The target is a thioredoxin family protein from Cytophagaceae, and its designed partner is a helical minibinder of 79 residues.

Target sequence: MKKLLSILFLALLTLPAFAEGDGVNFFEGSFRQALAKAKKEKKMVMLDAYTSWCGPCKVLKNKVFPNKELGAYINEHFVSIGVDMEAGEGPALANMYPVEGYPTILFLDASGKIKKKVLGLPQGGAKELLGVAKNIK

Starting binder: DELTPEQRAEYDDQAESYYNVFREDMLAIWRAAGGDEARARAMIRRLLREYLPPGASEAQVNVFVDHGMRRILEDLAAQ

Co-folded model of the target and the binder:
């Protein structure tokens, strides 16, 4: 028991702190649940509005959101949720938050009010998105 | 087939966004290609096909590949 706990503790300490996977954590649940979690934790919501056919959306997922500096800030201040706007609850959200194209990143307060909207893949990537998020507060 | 000036400008702008987020991957591709531009272009095309719409035309993909190659060479020359 103690040796196993020590090994697990050392393994956790030796895991690459800022290797792959230190990026934005996406909440697994509904949009309503994301708003409720944000309210409880005194955070905002970052909504990644995407579609399954959208190439730049895949770039965000694989090259921008995994950025560790972006993830550190976003996870501290936001509940992040990705929504396919053509599947599940997506069509209802698309009516509530009409967007001009994909991807669109919406920064919302815990009541769901839009504080900032970013259309498309940011040319400055994670650094630009981080700057946008920091300027909301 | 041929792109309108408006389409080319749009795709070139998008290609800059792609280059910025794939910069390290594209520089690594160049090094792996050993300075062989034709090989680098083929490898970049393969990468971009994963992140462009499946129906993207060859003309559209060529804009992204050409842009990536130009930016690679510019960034290397600036070092």
């Amino acid at each position: 028991m103690k040796k196993l706990l020590s090994i697990l503790f050392l393994a956790l300490l030796t895991l690459p702190a800022f290797a792959e996977g230190d990026g934005v954590n996406f909440f697994e649940g509904s949009f309503r649940q994301a708003l409720a979690k944000a309210k409880k934790e005194k955070k905002m919501v970052m909504l990644d509005a995407y579609t399954s056919w959208c190439g730049p959306c895949k770039v965000l997922k694989n090259k921008v959101f995994p950025n560790k500096e972006l993830g550190a800030y976003i996870n501290e201040h936001f509940v992040s949720i990705g929504v396919d706007m053509e599947a599940g609850e997506g069509p209802a959200l698309a009516n509530m938050y009409p967007v001009e194209g994909y991807p669109t990143i919406l920064f919302l307060d815990a009541s769901g009010k839009i504080k900032k909207k970013v259309l498309g893949l940011p040319q400055g990537g994670a650094k630009e998105l981080l700057g946008v998020a920091k300027n909301i507060k | 087939d041929e792109l309108t000036p408006e389409q080319r400008a749009e795709y070139d702008d998008q290609a800059e966004s792609y280059y910025n987020v794939f910069r390290e991957d594209m520089l690594a591709i160049w090094r792996a290609a050993g300075g062989d531009e034709a090989r680098a272009r083929a490898m970049i095309r393969r990468l971009l096909r994963e992140y462009l719409p499946p129906g993207a035309s060859e003309a559209q993909v060529n804009v992204f590949v050409d842009h990536g190659m130009r930016r690679i060479l510019e960034d290397l020359a600036a070092q």

The site on the target combines a helical stretch (G55, P56, K58, V59, N62, K63 and V64) with loop residues (W53, L121, P122, Q123 and G125). From the binder's first helix, Y18, V21 and F22 gather around target V59, S17 and N20 meet target Q123, and D25 forms a salt bridge with target K63. From its second helix, E50 and Y51 reach target K58, with Y51 also touching target V59 and N62. All structures here are computed, and each outcome reflects a rating of the predicted interface, not a measurement. Every mutant is made from the best design so far, the incumbent, and compared with it.

Taken on its own, Y18M is predicted to disfavor binding strongly. The tyrosine, on the first helix, lies against target P56, V59 and L121, whereas the methionine mutant cannot be placed reliably on the target. A slim, flexible chain probably cannot cover this nonpolar patch as a broad ring does. The starting design remains the incumbent.

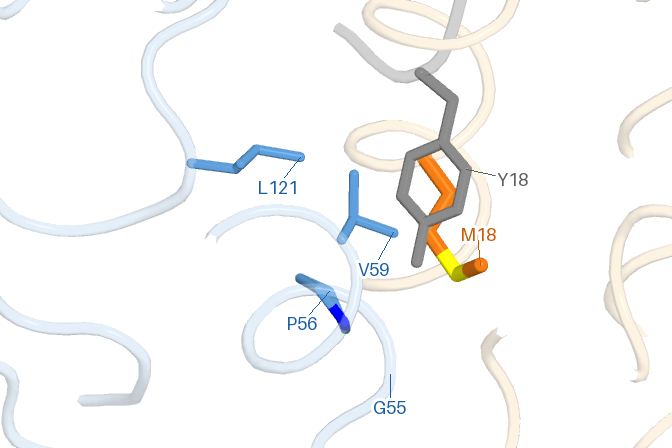
Y18M beside target G55, P56, V59 and L121, with the old side chain in gray, the new one in orange and target residues in blue. Each close-up shows one of several predicted models, with close polar atoms joined by dashes; the text goes by what most predictions agree on, which may be fewer bonds.

Predicted affinity following F22M turns out higher. At this first-helix position, methionine touches target V59 and K63, just as phenylalanine does. Elsewhere, binder S17 gains a hydrogen bond to target Q123, and binder Y51 comes to rest against target K63. A more pliable side chain may let its neighbors settle closer while keeping the contact nonpolar. F22M is carried forward.

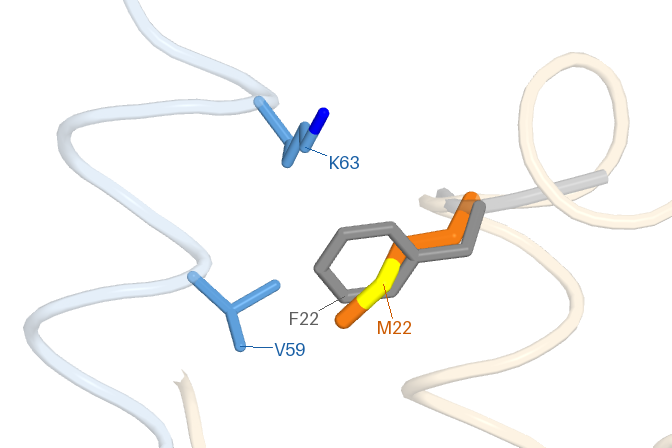
F22M with target V59 and K63.

For the binder carrying D25E, the modelled association is on par with the incumbent's. Both acids reach from the first helix to form a salt bridge with target K63. Lysine is long and flexible, so it can presumably meet either length of partner. The swap is set aside.

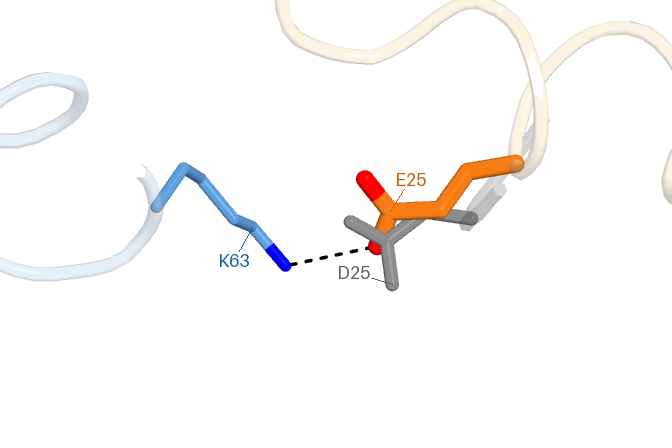
D25E with target K63.

L48N against the incumbent is a tie in predicted binding. Neither leucine nor asparagine at this second-helix position keeps any lasting contact with the target. Binder V21 loses touch with target K63, apparently at little cost, and the incumbent stays.

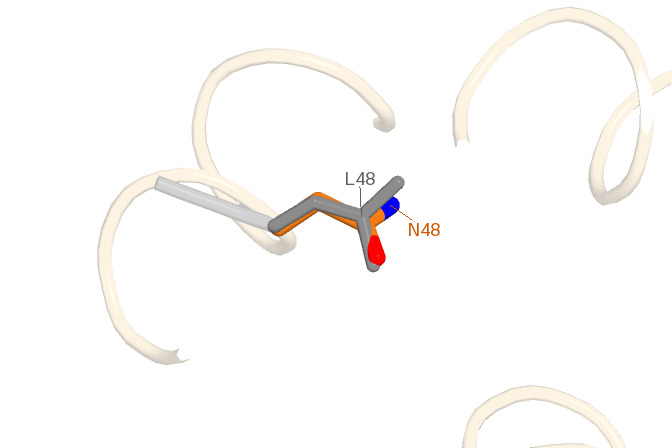
L48N, with no target residue near enough to draw.

With D1E, D25E and A42E on the binder, computed binding is flat. E25 keeps the salt bridge to target K63 and also lies against that lysine, while position 1 at the chain's start and position 42 in the second helix stay out of the interface. The extra negative charge at 42 brings no evident benefit in this combination, and the mutant is dropped.

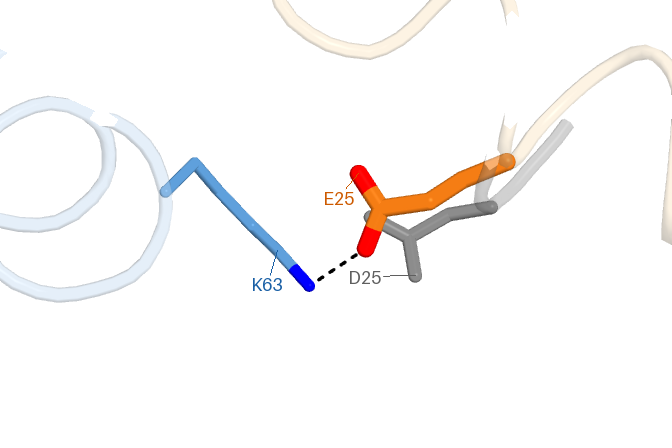
The D25E swap of this mutant, with target K63.

For V21H, the prediction is sharply reduced binding. The valine, on the first helix, nestles among target V59, K63, V64 and L121, and with histidine no dependable complex emerges. The likely reason is that a larger, more polar ring fits poorly in a hollow suited to a small hydrophobic group. Valine stays.

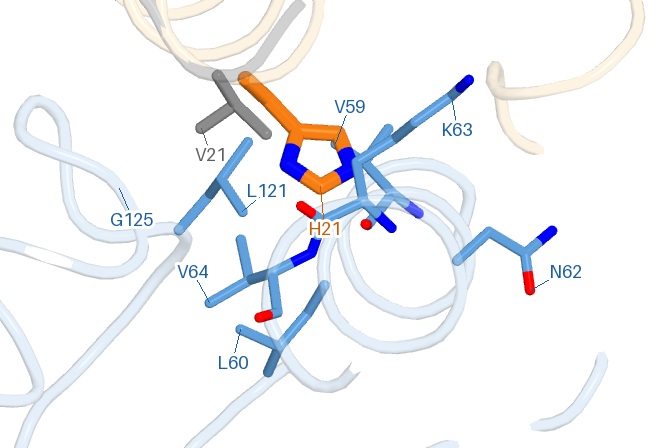
V21H overlaid on the incumbent's pose, amid target residues including V59, K63, V64 and L121.

Taken together, D25E, R46E and N62D are predicted to favor binding strongly. E25 again lies against target K63 and pairs with its charge. Binder positions 46 and 62, in the second and third helices, have no stable contact with the target before or after, but binder E50 gains a hydrogen bond to the target's own N62.

Since D25E alone is neutral, the gain seems to need one or both of the other swaps, though their shares cannot be separated. Removing the arginine one turn from E50 might free that glutamate, or a more negative binder might suit a site bearing lysines. All three swaps enter the incumbent.

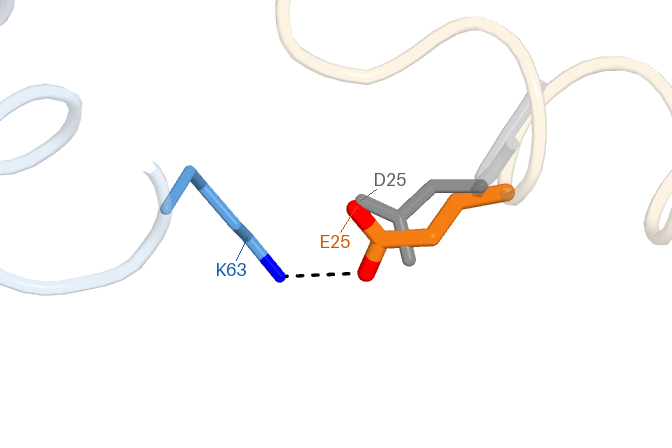
D25E, made alongside R46E and N62D, with target K63.

Modelled affinity after E50F turns out much lower. The second-helix glutamate's hydrogen bond to target N62 disappears, and phenylalanine only grazes target K58. Binder M22 also loses its contact with target V59. This edge of the site seems to call for a hydrogen-bond acceptor, which a hydrocarbon ring does not supply, and E50 is retained.

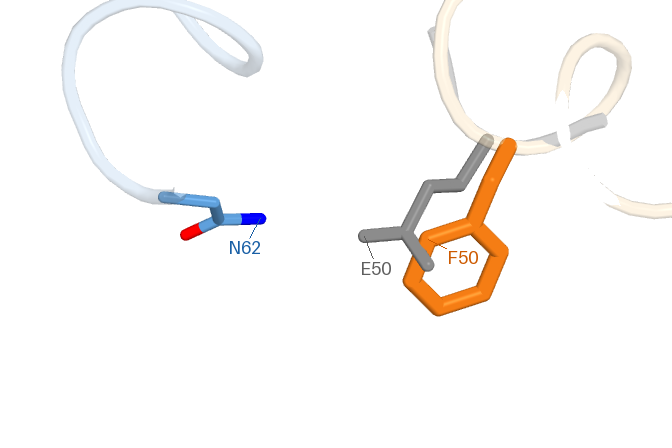
E50F with target N62.

For the binder carrying E25H and E50D, predicted association is heavily disfavored. In the incumbent, these glutamates engage target K63 and N62 respectively, but the mutant has no trustworthy bound arrangement. Histidine gives up the negative charge, and aspartate keeps the charge with a shorter reach. Either could be responsible, and neither is kept.

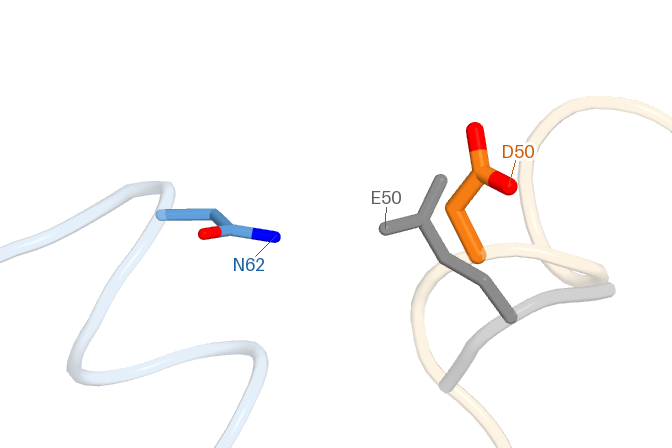
E50D overlaid on the incumbent's pose, with target N62.

Setting S17D with E25R against the incumbent gives the incumbent a large advantage in computed binding. On the first helix, S17 hydrogen-bonds to target Q123 and E25 pairs with target K63; after the swaps, the binder's placement is uncertain. Arginine would plausibly repel the lysine, and aspartate lacks serine's hydrogen-bond donor, but the two effects are not separated here. Both swaps are discarded.

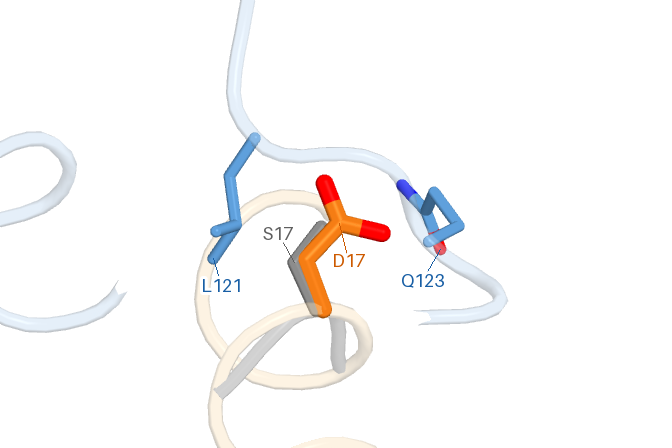
S17D overlaid on the incumbent's pose, with target L121 and Q123.

With Y51R on the binder, predicted binding is far down. This second-helix tyrosine spreads across target K58, V59, N62 and K63 and hydrogen-bonds to that N62. The arginine mutant finds no convincing way to dock, perhaps because it removes the aromatic surface and brings positive charge close to lysines. Tyrosine stays.

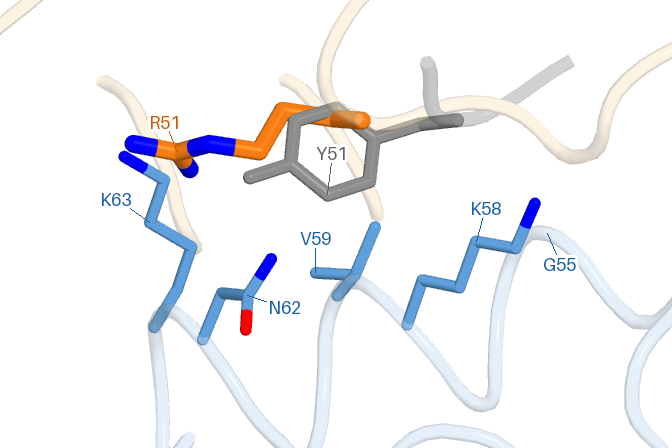
Y51R overlaid on the incumbent's pose, with target G55, K58, V59, N62 and K63.

For D13E, the predicted call is essentially no change in binding. The aspartate, on the first helix, just brushes target Q123, and glutamate makes no lasting contact. Binder S17 loses its hydrogen bond to target Q123, which suggests that this bond is dispensable. The incumbent is unchanged.

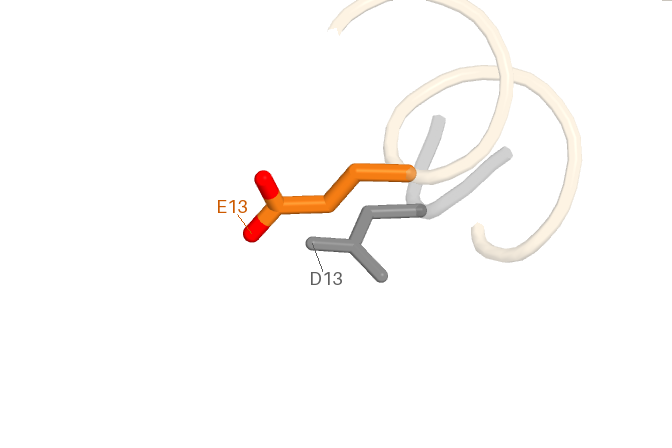
D13E, with no target residue within drawing range.

By itself, D1E appears binding-neutral in the prediction. It trades one acid for another in the loop at the binder's start, where neither engages the target, and it is not adopted.

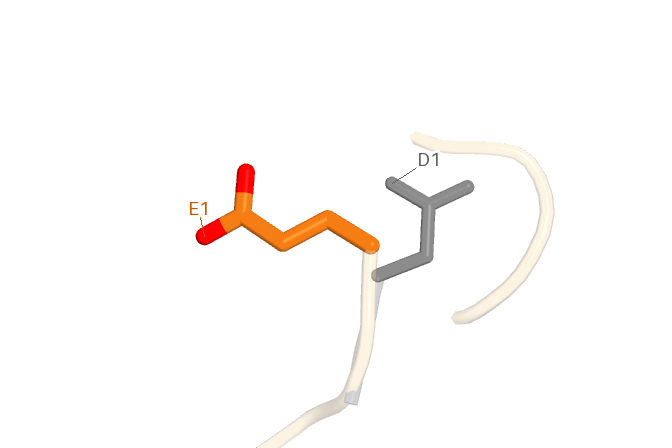
D1E, with no target residue close enough to show.

Computed affinity following Q14H turns out much lower. Glutamine and histidine both rest on target P56 from the first helix, and binder N20 even gains contact with target Q123. The contacts do not explain this loss, and Q14 is retained.

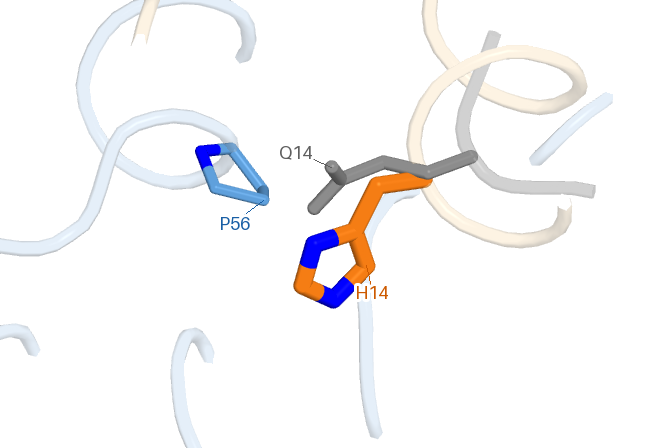
Q14H with target P56.

For the binder carrying S17L, E50Q and P53L, modelled association is strongly disfavored. L17 leans on target Q123 in place of serine's hydrogen bond. Q50 gives up the bond to target N62 and only skims target K58. In a binder loop, L53 sits against target W53, which the proline hardly reaches.

The added nonpolar contact does not rescue the combination. E50Q is a reasonable suspect, since E50F loses the same bond and also fares badly, but it is not tested alone. The incumbent stands.

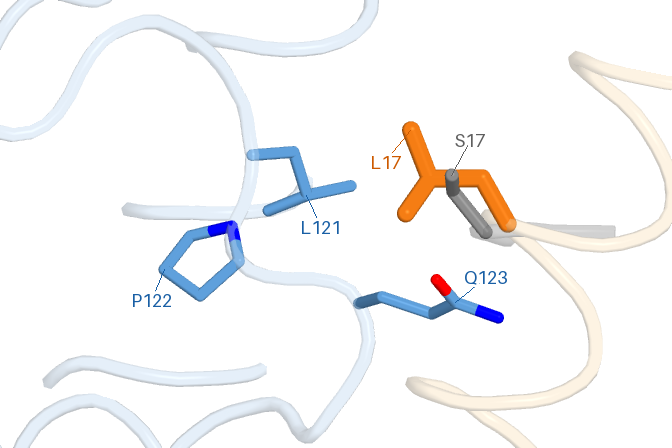
S17L with target L121, P122 and Q123.

Y18W with M22N against the incumbent leaves the incumbent far ahead in predicted binding. Y18 covers target P56, V59 and L121, and M22 meets target V59 and K63, while the mutant yields no reliable complex. Tryptophan may be too bulky, asparagine may be too short and polar for the surface around target V59, or both. Neither swap is kept.

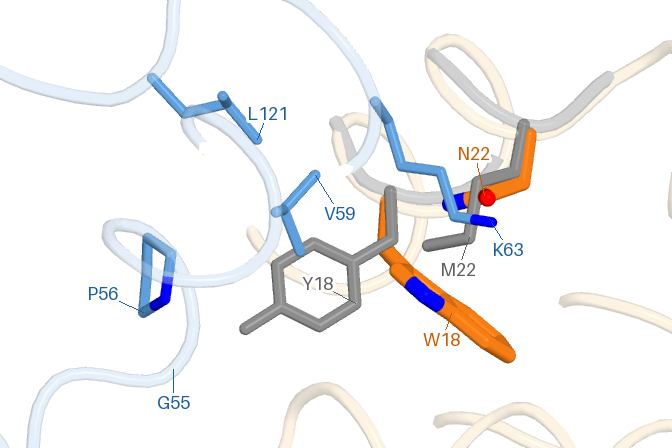
Y18W and M22N overlaid on the incumbent's pose, with target G55, P56, V59, K63 and L121.

With D13E and Q60E on the binder, predicted binding is up. As with D13E alone, position 13 and binder S17 lose their respective touch and hydrogen bond to target Q123. Position 60, in the third helix, stays clear of the target with either residue.

Because D13E alone is neutral on this same incumbent, Q60E makes the difference, by itself or in concert with it. No direct contact accounts for the gain, though longer-range attraction to the target's lysines is a possibility. Both swaps are carried forward.

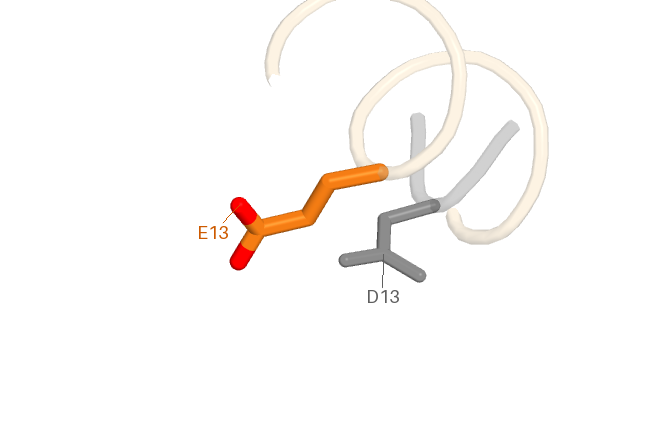
D13E, made alongside Q60E, with no target residue near enough to draw.

For E16M, the prediction is reduced binding. Both side chains, on the first helix, make only glancing contact with target Q123, so the contacts offer no explanation. Losing a negative charge may be the cost, and the glutamate stays.

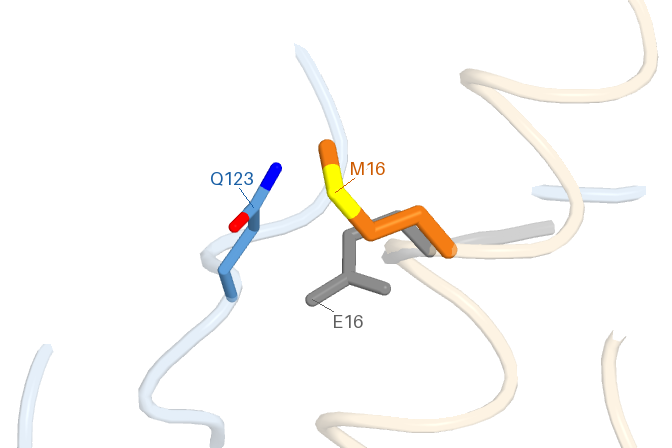
E16M with target Q123.

The best design overall carries D13E, F22M, D25E, R46E, Q60E and N62D. It is predicted to bind far better than the starting binder, and its interface is modelled with confidence.

Final binder: DELTPEQRAEYDEQAESYYNVMREEMLAIWRAAGGDEARARAMIRELLREYLPPGASEAEVDVFVDHGMRRILEDLAAQ

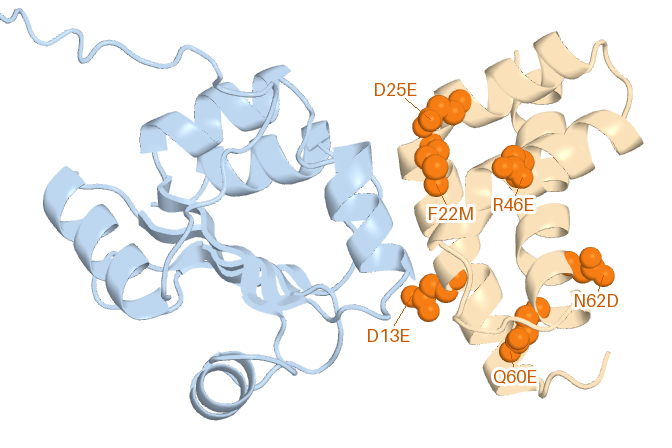
The final complex, with the target in pale blue, the binder in pale orange and side chains that differ from the start as orange spheres.

For this target, the predictions favor a closely fitted nonpolar center around target V59. On the binder, that means tyrosine at 18 over target G55, P56, V59 and L121, a small valine at 21 against target V59, V64 and L121, and a flexible methionine in preference to phenylalanine at 22. Tyrosine at 51 completes the center, lying along the target's helix and hydrogen-bonding to its N62.

Around this center, they favor an acid of either length at binder position 25 for target K63, glutamate at 50 for target N62, and glutamine over histidine at 14 beside target P56. In the final model, binder S17 touches target L121, binder N20 hydrogen-bonds to target Q123 and binder P54 rests on target W53, though none is tested alone. Added acids outside the interface accompany gains at 46 and 62 together and at 60, but the mutant with one at 42 is neutral, so placement seems to matter as well as charge.

The predictions argue against methionine at binder position 18, histidine at 14 or 21, arginine at 51, and nonpolar replacements for the glutamates at 16 and 50. Less directly, since the evidence comes from combined swaps, they also argue against giving up the acid at 25, shortening or neutralizing the one at 50, and pairing a bulkier ring at 18 with a polar residue at 22.